# Editing a nanobody against a VapC family toxin

The target was a type II toxin-antitoxin system VapC family toxin from Sphaerotilaceae.

Target sequence: MNVLTLDASAAAAWLLPDEASDAADLLYQQVLGQQTRLQAPGLWSWEVGNLLRMAARRGRLSDADCTQAIAQLGRAQVQLEGPPDEARMQTTLTLARQAVLTYYDASYLEQALRTGTGLATKDSALRQAALRAGVPCIPL

Starting nanobody, numbered sequentially along the chain: EVQLVESGGGLVQAGGSLRLSCAASGSIGRINNSGWYRQAPGKQRVVVASIFEGGLIVYSNSVKGRFTISRDNAKNTVYLQMNSLKPEDTAVYYCWLVDELDNAYWGQGTQVTVSS

Structure prediction before any mutation:
């Protein structure tokens, strides 16, 4: 059983038709087939909610599309972590500075490092930071 | 070309200890980031310990408290002290380094086998 840390950019490939890819579809099928389990920091849900709202404002999705997208995310059963304690916040902030990442991006890298998982992201800065930290990134 | 050489792997009984080391086969710049990952048969590779330029060390939960990563900057060598070993720690262990010029290097791996 593979466990991967997932960010919002990776989820966008499932939710936005104009961002679809064969690699993202394969990951989604592996998750539905229970070959891969997904996790993320709790902030992921907020980022995905904003992603859907912005897509709707820009005419990329209807309101009905957004409702369906939430259902599609539910089928992936992404395991969300609760809020970080002070020690995790300190580590994440230090990691963000050293890896030249936003705090949000560093929280994904911190979880992958702490839990010993790979990372699913389309964000180039996060992918580069992960490579420099020895965290494998899944093709998307 | 420069390659990393891991050493210190082997067979050990559960509860035992091993010390892995990783050194470059040639000249490299000062190490900025370094770490160890492992891969057991049929499993994805996972990072177990990382040490960053500013001294931040991050351990995976599976090894925290039992493993200690360190480095000797004068020798450009990275170590992994593995204590209280469990059968679940059985894997090929790989080191990686990123130097001050942003060159990345990976090792070929060393087998660690922990018998019950």
């Amino acid at each position: 059983m593979n466990v991967l840390t997932l960010d919002a950019s990776a989820a966008a490939a499932w939710l936005l038709p104009d961002e679809a890819s064969d690699a993202a579809d394969l990951l989604y099928q592996q998750v539905l087939g229970q070959q891969t389990r997904l996790q993320a920091p709790g902030l992921w849900s907020w980022e995905v909610g904003n992603l859907l709202r912005m897509a709707a404002r820009r005419g990329r999705l209807s309101d009905a599309d957004c409702t369906q997208a939430i259902a599609q995310l539910g089928r992936a059963q992404v395991q969300l972590e609760g809020p970080p304690d002070e020690a995790r916040m300190q580590t994440t902030l230090t990691l963000a500075r050293q890896a030249v990442l936003t705090y949000y991006d560093a929280s994904y890298l911190e979880q992958a490092l702490r839990t010993g998982t790979g990372l699913a992201t389309k964000d180039s800065a996060l992918r580069q930071a992960a490579l420099r930290a020895g965290v494998p990134c899944i093709p998307l | 070309e420069v390659q990393l050489v891991e050493s210190g792997g082997g067979l050990v009984q559960a509860g035992g200890s091993l010390r892995l080391s990783c050194a470059a086969s040639g000249s490299i710049g000062r190490i900025n980031n370094s770490g160890w990952y492992r891969q057991a048969p049929g499993k994805q590779r996972v990072v177990v310990a990382s040490i960053f330029e500013g001294g931040l060390i991050v351990y995976s939960n599976s090894v925290k408290g039992r493993f200690t990563i360190s480095r000797d900057n004068a020798k450009n060598t990275v170590y992994l002290q593995m204590n209280s070993l469990k059968p679940e720690d059985t894997a090929v262990y790989y080191c990686w380094l990123v130097d001050e010029l942003d060159n990345a290097y990976w090792g070929q791996g060393t087998q660690v086998t922990v018998s019950s």

All structures and effects on binding were computed with a model, not measured.

## F52L and L56Y

The first candidate, F52L with L56Y, was predicted to weaken binding greatly. In the parent, here the starting design, these CDR2 residues covered a largely nonpolar patch: F52 lay against target L95, L113 and A133, and L56 against T91, T94 and L95. The candidate could not be placed reliably. Leucine may have underfilled the ring's site, or tyrosine crowded its own.

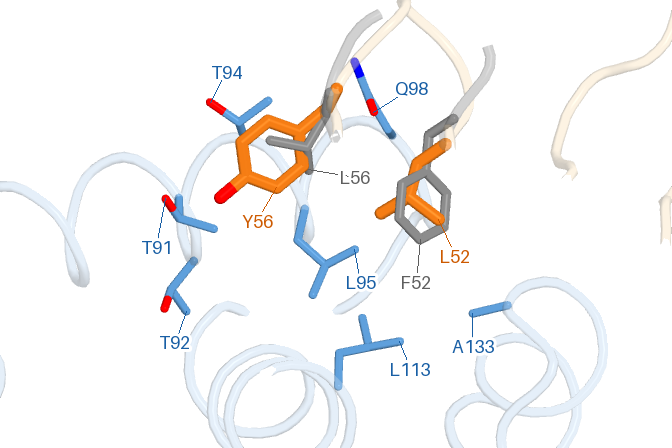
F52L and L56Y laid onto the parent's pose near T94, L95, L113 and A133, with old side chains gray, new ones orange and target residues blue. Here and below, any dashes link polar atoms that lie close in one sampled model; the discussion ignores those that don't recur across predictions.

## V58I and A104E

V58I with A104E was predicted to be beneficial, and this candidate became the parent. In CDR2, I58 kept valine's contact with target L113 and also reached T91. In CDR3, E104 only grazed target L131, where alanine had made no lasting contact. Isoleucine's extra carbon plausibly filled the patch better, though the edits were not tested separately.

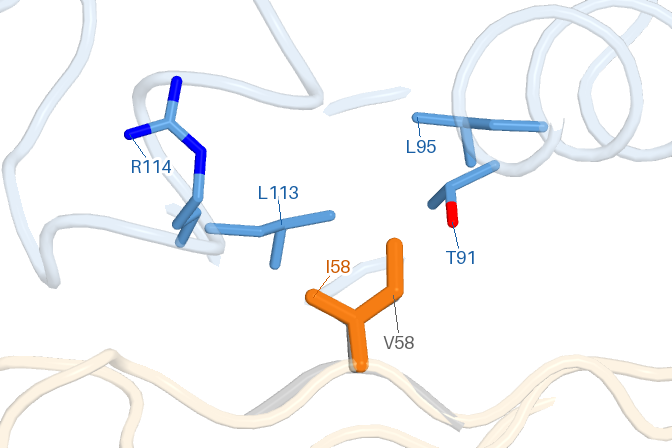
V58I beside target T91, L95 and L113.

## W96L and D102Y

Combining W96L and D102Y in CDR3 was predicted to be strongly deleterious. W96 had rested on target A133 and G134, while D102 formed a salt bridge with R132. No dependable complex emerged, probably because a broad ring and a complementary charge were removed together.

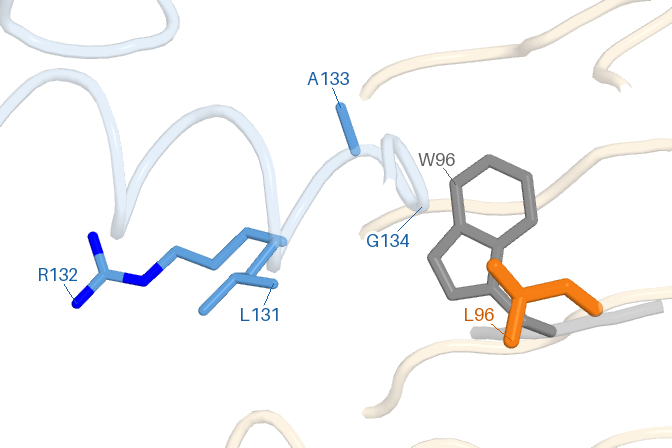
W96L near target R132, A133 and G134.

## S50V and I58H

Predicted binding fell sharply with S50V and I58H. In CDR2, S50 had sat at the edge of contact with target L113 and A133, and I58 had leaned on T91 and L113. The new binding mode was uncertain. Polar histidine may suit that surface poorly, and valine may need more room than serine.

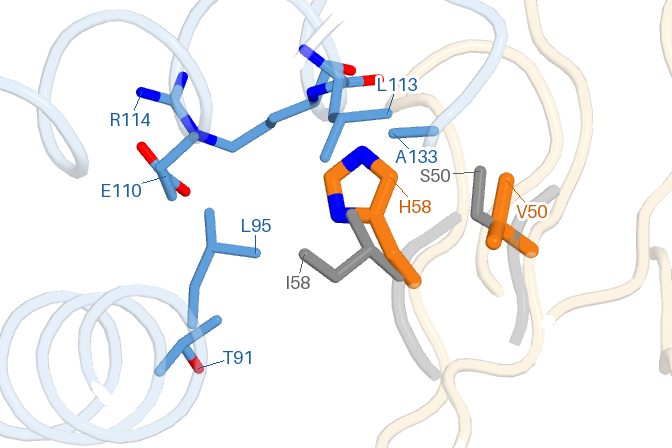
S50V and I58H near target T91, L113 and A133.

## R30S and L101D

R30S in CDR1 and L101D in CDR3 were together predicted to strengthen binding, and both were carried forward. Neither position held a steady contact with the target before or after, so the contacts do not explain the gain.

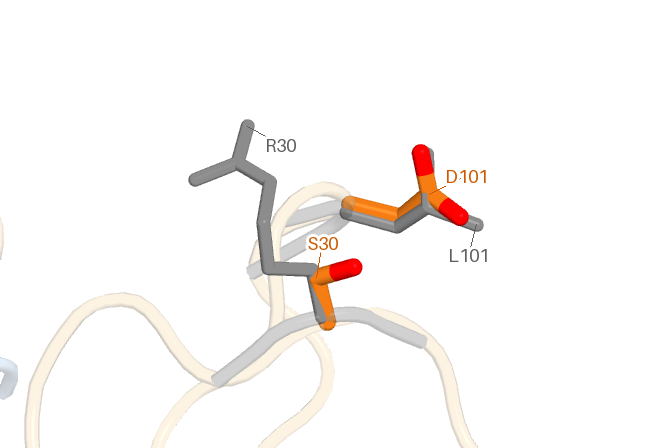
R30S and L101D, with no target residue close enough to draw.

## S50V and F52V

Pairing S50V with F52V was predicted to be highly deleterious. The parent's F52 spanned target L95, L113 and A133, with S50 lightly touching the latter two. The model settled on no trustworthy arrangement, but valine at 52 seems too short to replace the ring, and V50 evidently did not compensate.

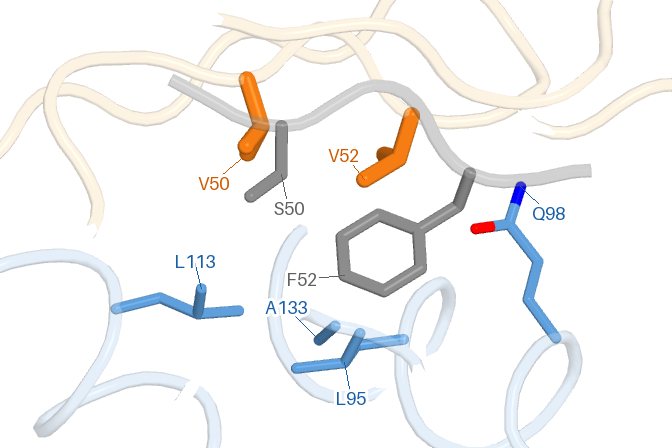
S50V and F52V facing target L95, L113 and A133.

## G55W and D102N

G55W with D102N was predicted to weaken binding severely. G55 in CDR2 had just brushed target Q98, and D102 had paired with target R132. With the candidate's position unresolved, I can only infer that tryptophan strained the loop or that neutral asparagine cost the salt bridge.

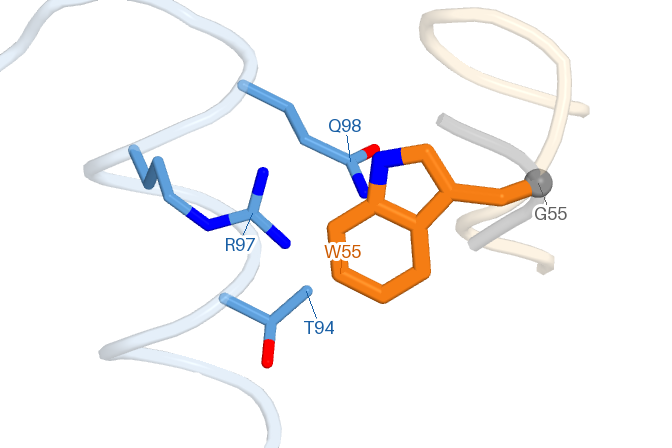
G55W laid onto the parent's pose near target T94, R97 and Q98.

## L56I and Y59R

The prediction for L56I with Y59R, both in CDR2, was strongly deleterious. L56 had nestled against target T94 and L95, while Y59 skimmed L113 and R114. No convincing placement was found. Isoleucine branches closer to the backbone and may have fitted poorly, or arginine may have been repelled by target R114.

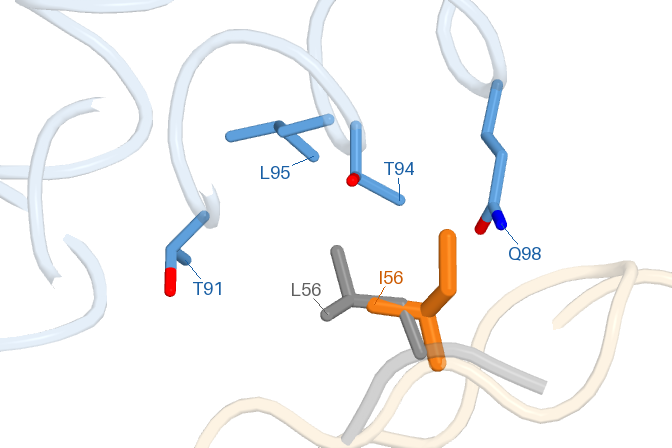
L56I laid onto the parent's pose beside target T94 and L95.

## L56M and Y59R

L56M with Y59R was also predicted to weaken binding greatly. Flexible methionine replaced the leucine facing target T94 and L95, yet the complex was again poorly defined. Suspicion falls on the shared arginine near target R114, although both replacements of leucine could have been harmful themselves.

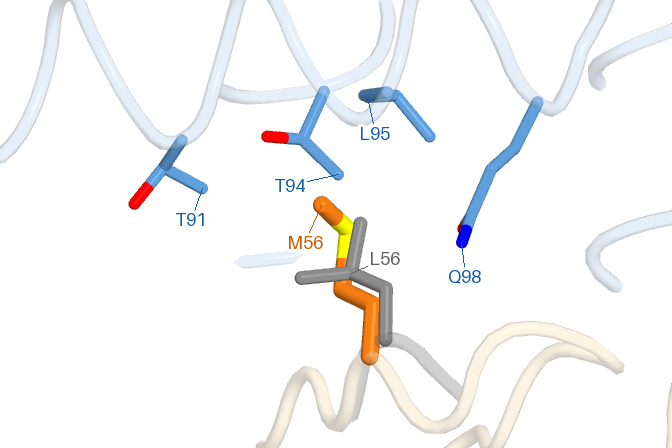
L56M near target T91, T94, L95 and Q98.

## G54K and Y59N

G54K with Y59N was predicted to be deleterious. G54 in CDR2 had lightly touched target Q98, whereas lysine brought a positive charge close to target R97, a likely source of repulsion. N59 kept tyrosine's marginal contacts with target L113 and R114, but the binder's framework V47 lost its hold on L113.

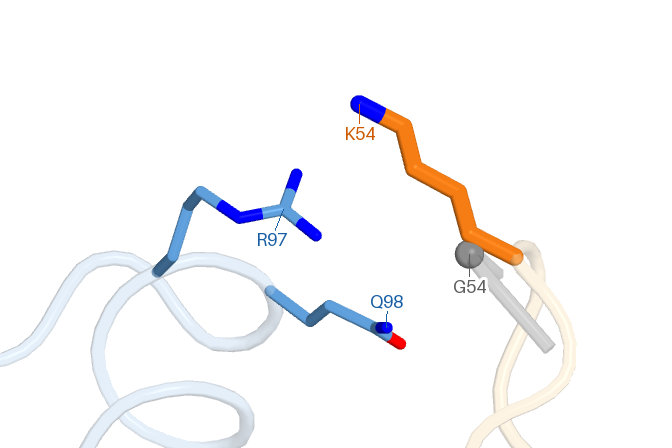
G54K beside target R97 and Q98.

## E53P and E104Q

E53P with E104Q was predicted to strengthen binding greatly, giving a new parent. The edited residues touched little: P53 in CDR2 grazed target Q98 as glutamate had, and Q104 came just within reach of target R132.

The larger changes lay elsewhere. Binder S50 gained a hydrogen bond to the backbone of target A133, and F52 reached target A99. At target R132, binder N33 traded a hydrogen bond to the backbone for packing, and W96 lost its packing. Proline may have held CDR2 in a better shape, though removing two negative charges could also have mattered.

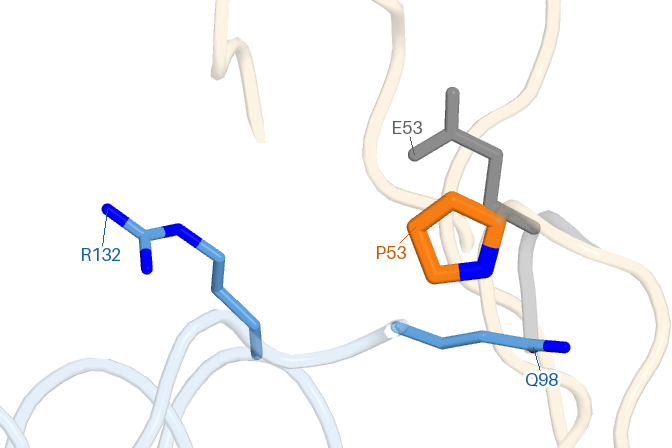
E53P with target Q98 and R132.

## S50V and F52H

A large loss of binding was predicted for S50V with F52H. Valine lacks the hydroxyl that now bonded to the backbone of target A133, and histidine is more polar than the ring that lay among target L95, A99, L113 and A133. Either could explain why no credible complex appeared.

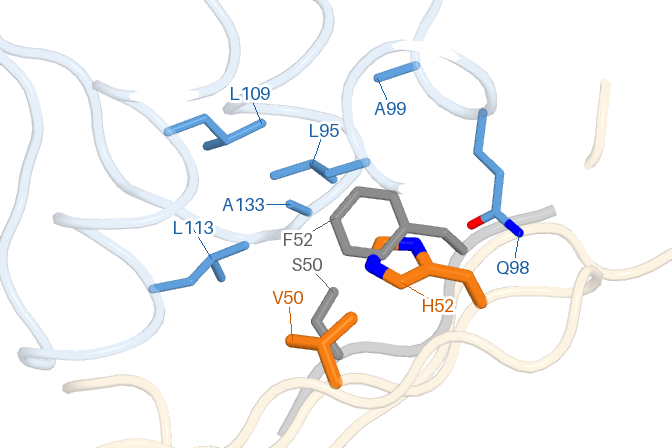
S50V and F52H among target L95, A99, L113 and A133.

## I58N and W96T

I58N with W96T was predicted to be severely deleterious. I58 had covered target T91, L95 and L113, while W96 lay over A133 and G134 and hydrogen-bonded to the R132 backbone. The candidate's geometry was unreliable, but small polar residues presumably gave up nonpolar surface at both sites.

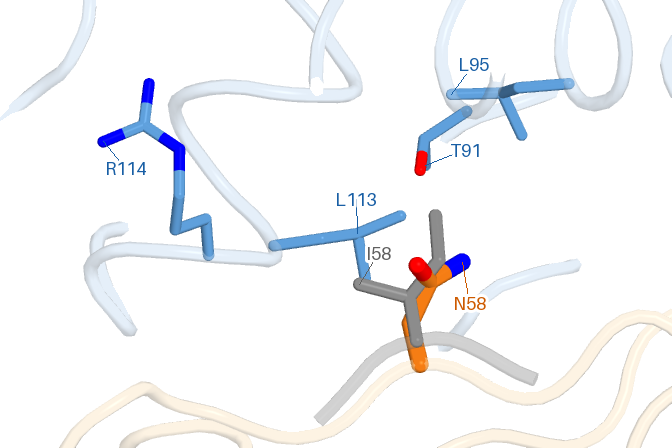
I58N facing target T91, L95 and L113.

## L56D and D102N

With L56D and D102N, binding was predicted to weaken sharply. D56 still met target T94 and hydrogen-bonded to Q98, but lost leucine's contact with L95, a poor partner for a carboxylate. N102 merely brushed target R132, and the salt bridge was gone. Binder F52 also lost target A99, and G55 its backbone hydrogen bond to Q98.

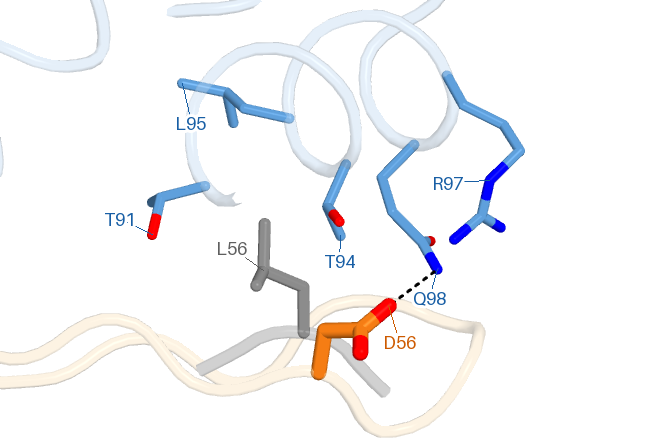
L56D beside target T94, L95 and Q98.

## S50V and L56W

S50V with L56W was predicted to be strongly deleterious. Tryptophan added packing against target T91 and Q98 to leucine's T94 and L95, but the backbone hydrogen bond to Q98 disappeared, as did serine's bond to target A133. Binder N33 and W96 regained earlier contacts with target R132, while framework Q44 lost its bond to target N2 and R45 its contact with P136. The larger ring apparently could not offset these losses, and may have caused some.

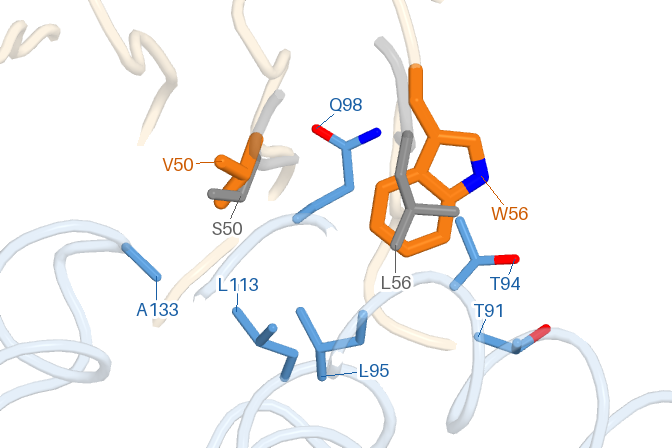
S50V and L56W near target T94, L95, Q98 and A133.

## F52W and I58N

F52W with I58N was predicted to weaken binding greatly. F52 and I58 had shared target L95 and L113, and the candidate found no well-defined position. Tryptophan may have been too bulky there, or asparagine too polar.

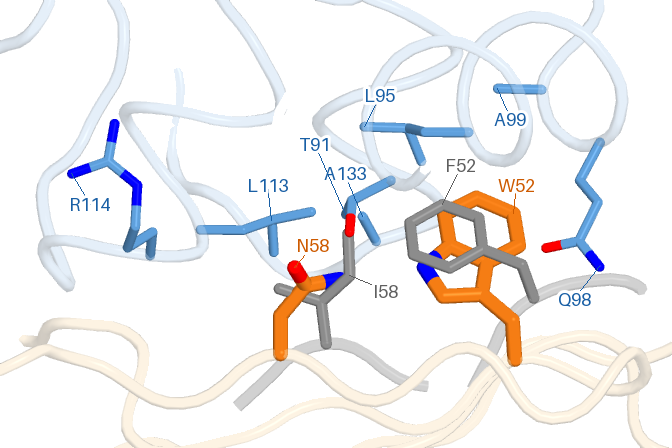
F52W and I58N around target L95, A99 and L113.

## G55Q and I58Y

For G55Q with I58Y, the predicted effect was highly deleterious. The G55 backbone had hydrogen-bonded to target Q98, and I58 had fitted against T91, L95 and L113. The new contacts could not be trusted, but the turn may need glycine, and tyrosine may have overfilled isoleucine's place.

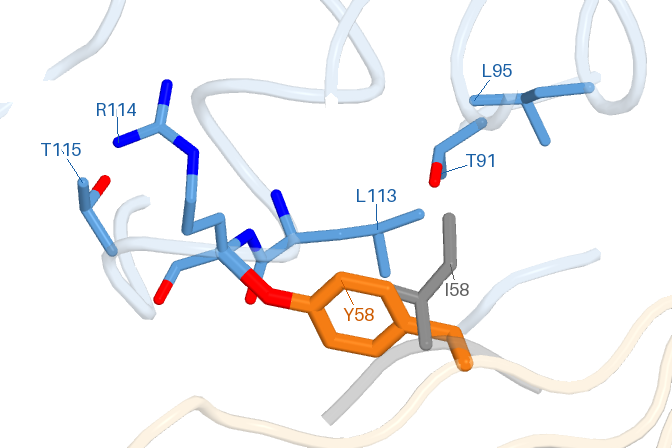
I58Y near target T91, L95, L113 and R114.

## P53E and I58V

Restoring two starting residues with P53E and I58V was predicted to weaken binding greatly. V58 kept target L113 but lost T91 and L95, and E53 made no lasting contact. Binder S50 lost its bond to target A133, F52 lost A99 and V47 lost L113, although N33 and W96 recovered contacts with R132. Those S50 and F52 contacts had arrived with proline and now left with it, which suggests a role in shaping the loop without isolating it.

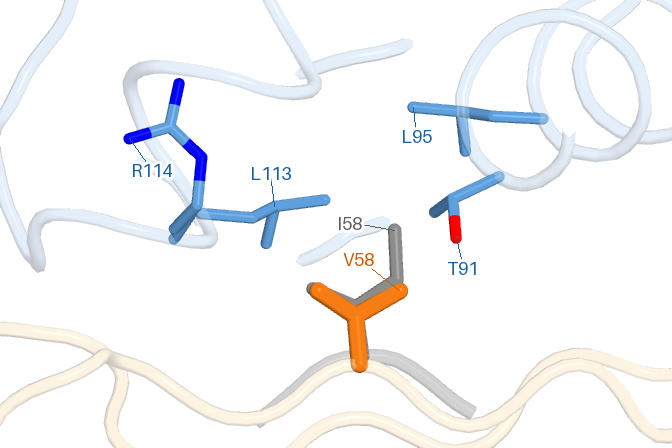
I58V beside target T91, L95 and L113.

## R30S, E53P, V58I, L101D and A104Q together

The best design came from the E53P and E104Q candidate. It carried these five changes from the start and was predicted to bind far more strongly, with a confidently modelled interface.

Final sequence: EVQLVESGGGLVQAGGSLRLSCAASGSIGSINNSGWYRQAPGKQRVVVASIFPGGLIIYSNSVKGRFTISRDNAKNTVYLQMNSLKPEDTAVYYCWLVDEDDNQYWGQGTQVTVSS

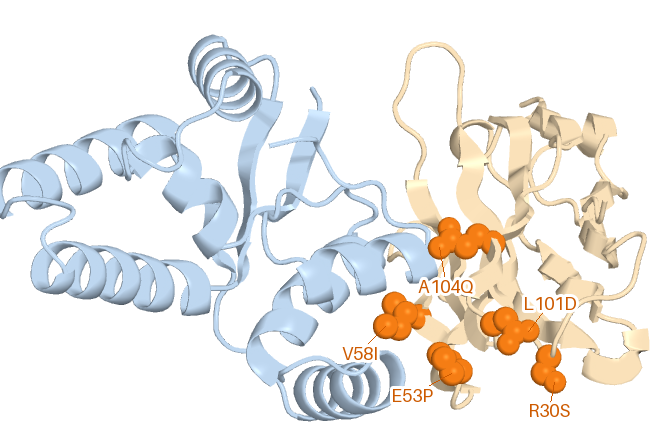
The final complex, with the target pale blue, the binder pale orange and side chains that differ from the start as orange spheres.

The predictions favor a closely fitted hydrophobic CDR2 over target L95 and L113: phenylalanine at 52, leucine at 56 and isoleucine at 58. Around these, they favor serine at 50 for bonding to the target A133 backbone, proline at 53, and glycines at 54 and 55, whose backbones bond to target Q98. In CDR3, they favor tryptophan at 96 over target A133 and G134, and aspartate at 102 opposite target R132, which binder N33 and V98 also contact. Framework residues 44 to 47 and N61 extended the interface but were never edited.

The predictions argue against resizing the hydrophobic residues or making them polar, placing valine at 50, removing the charge at 102, or bringing positive charge near target R97 and R114. Because every candidate carried two edits, each single-position preference remains an inference.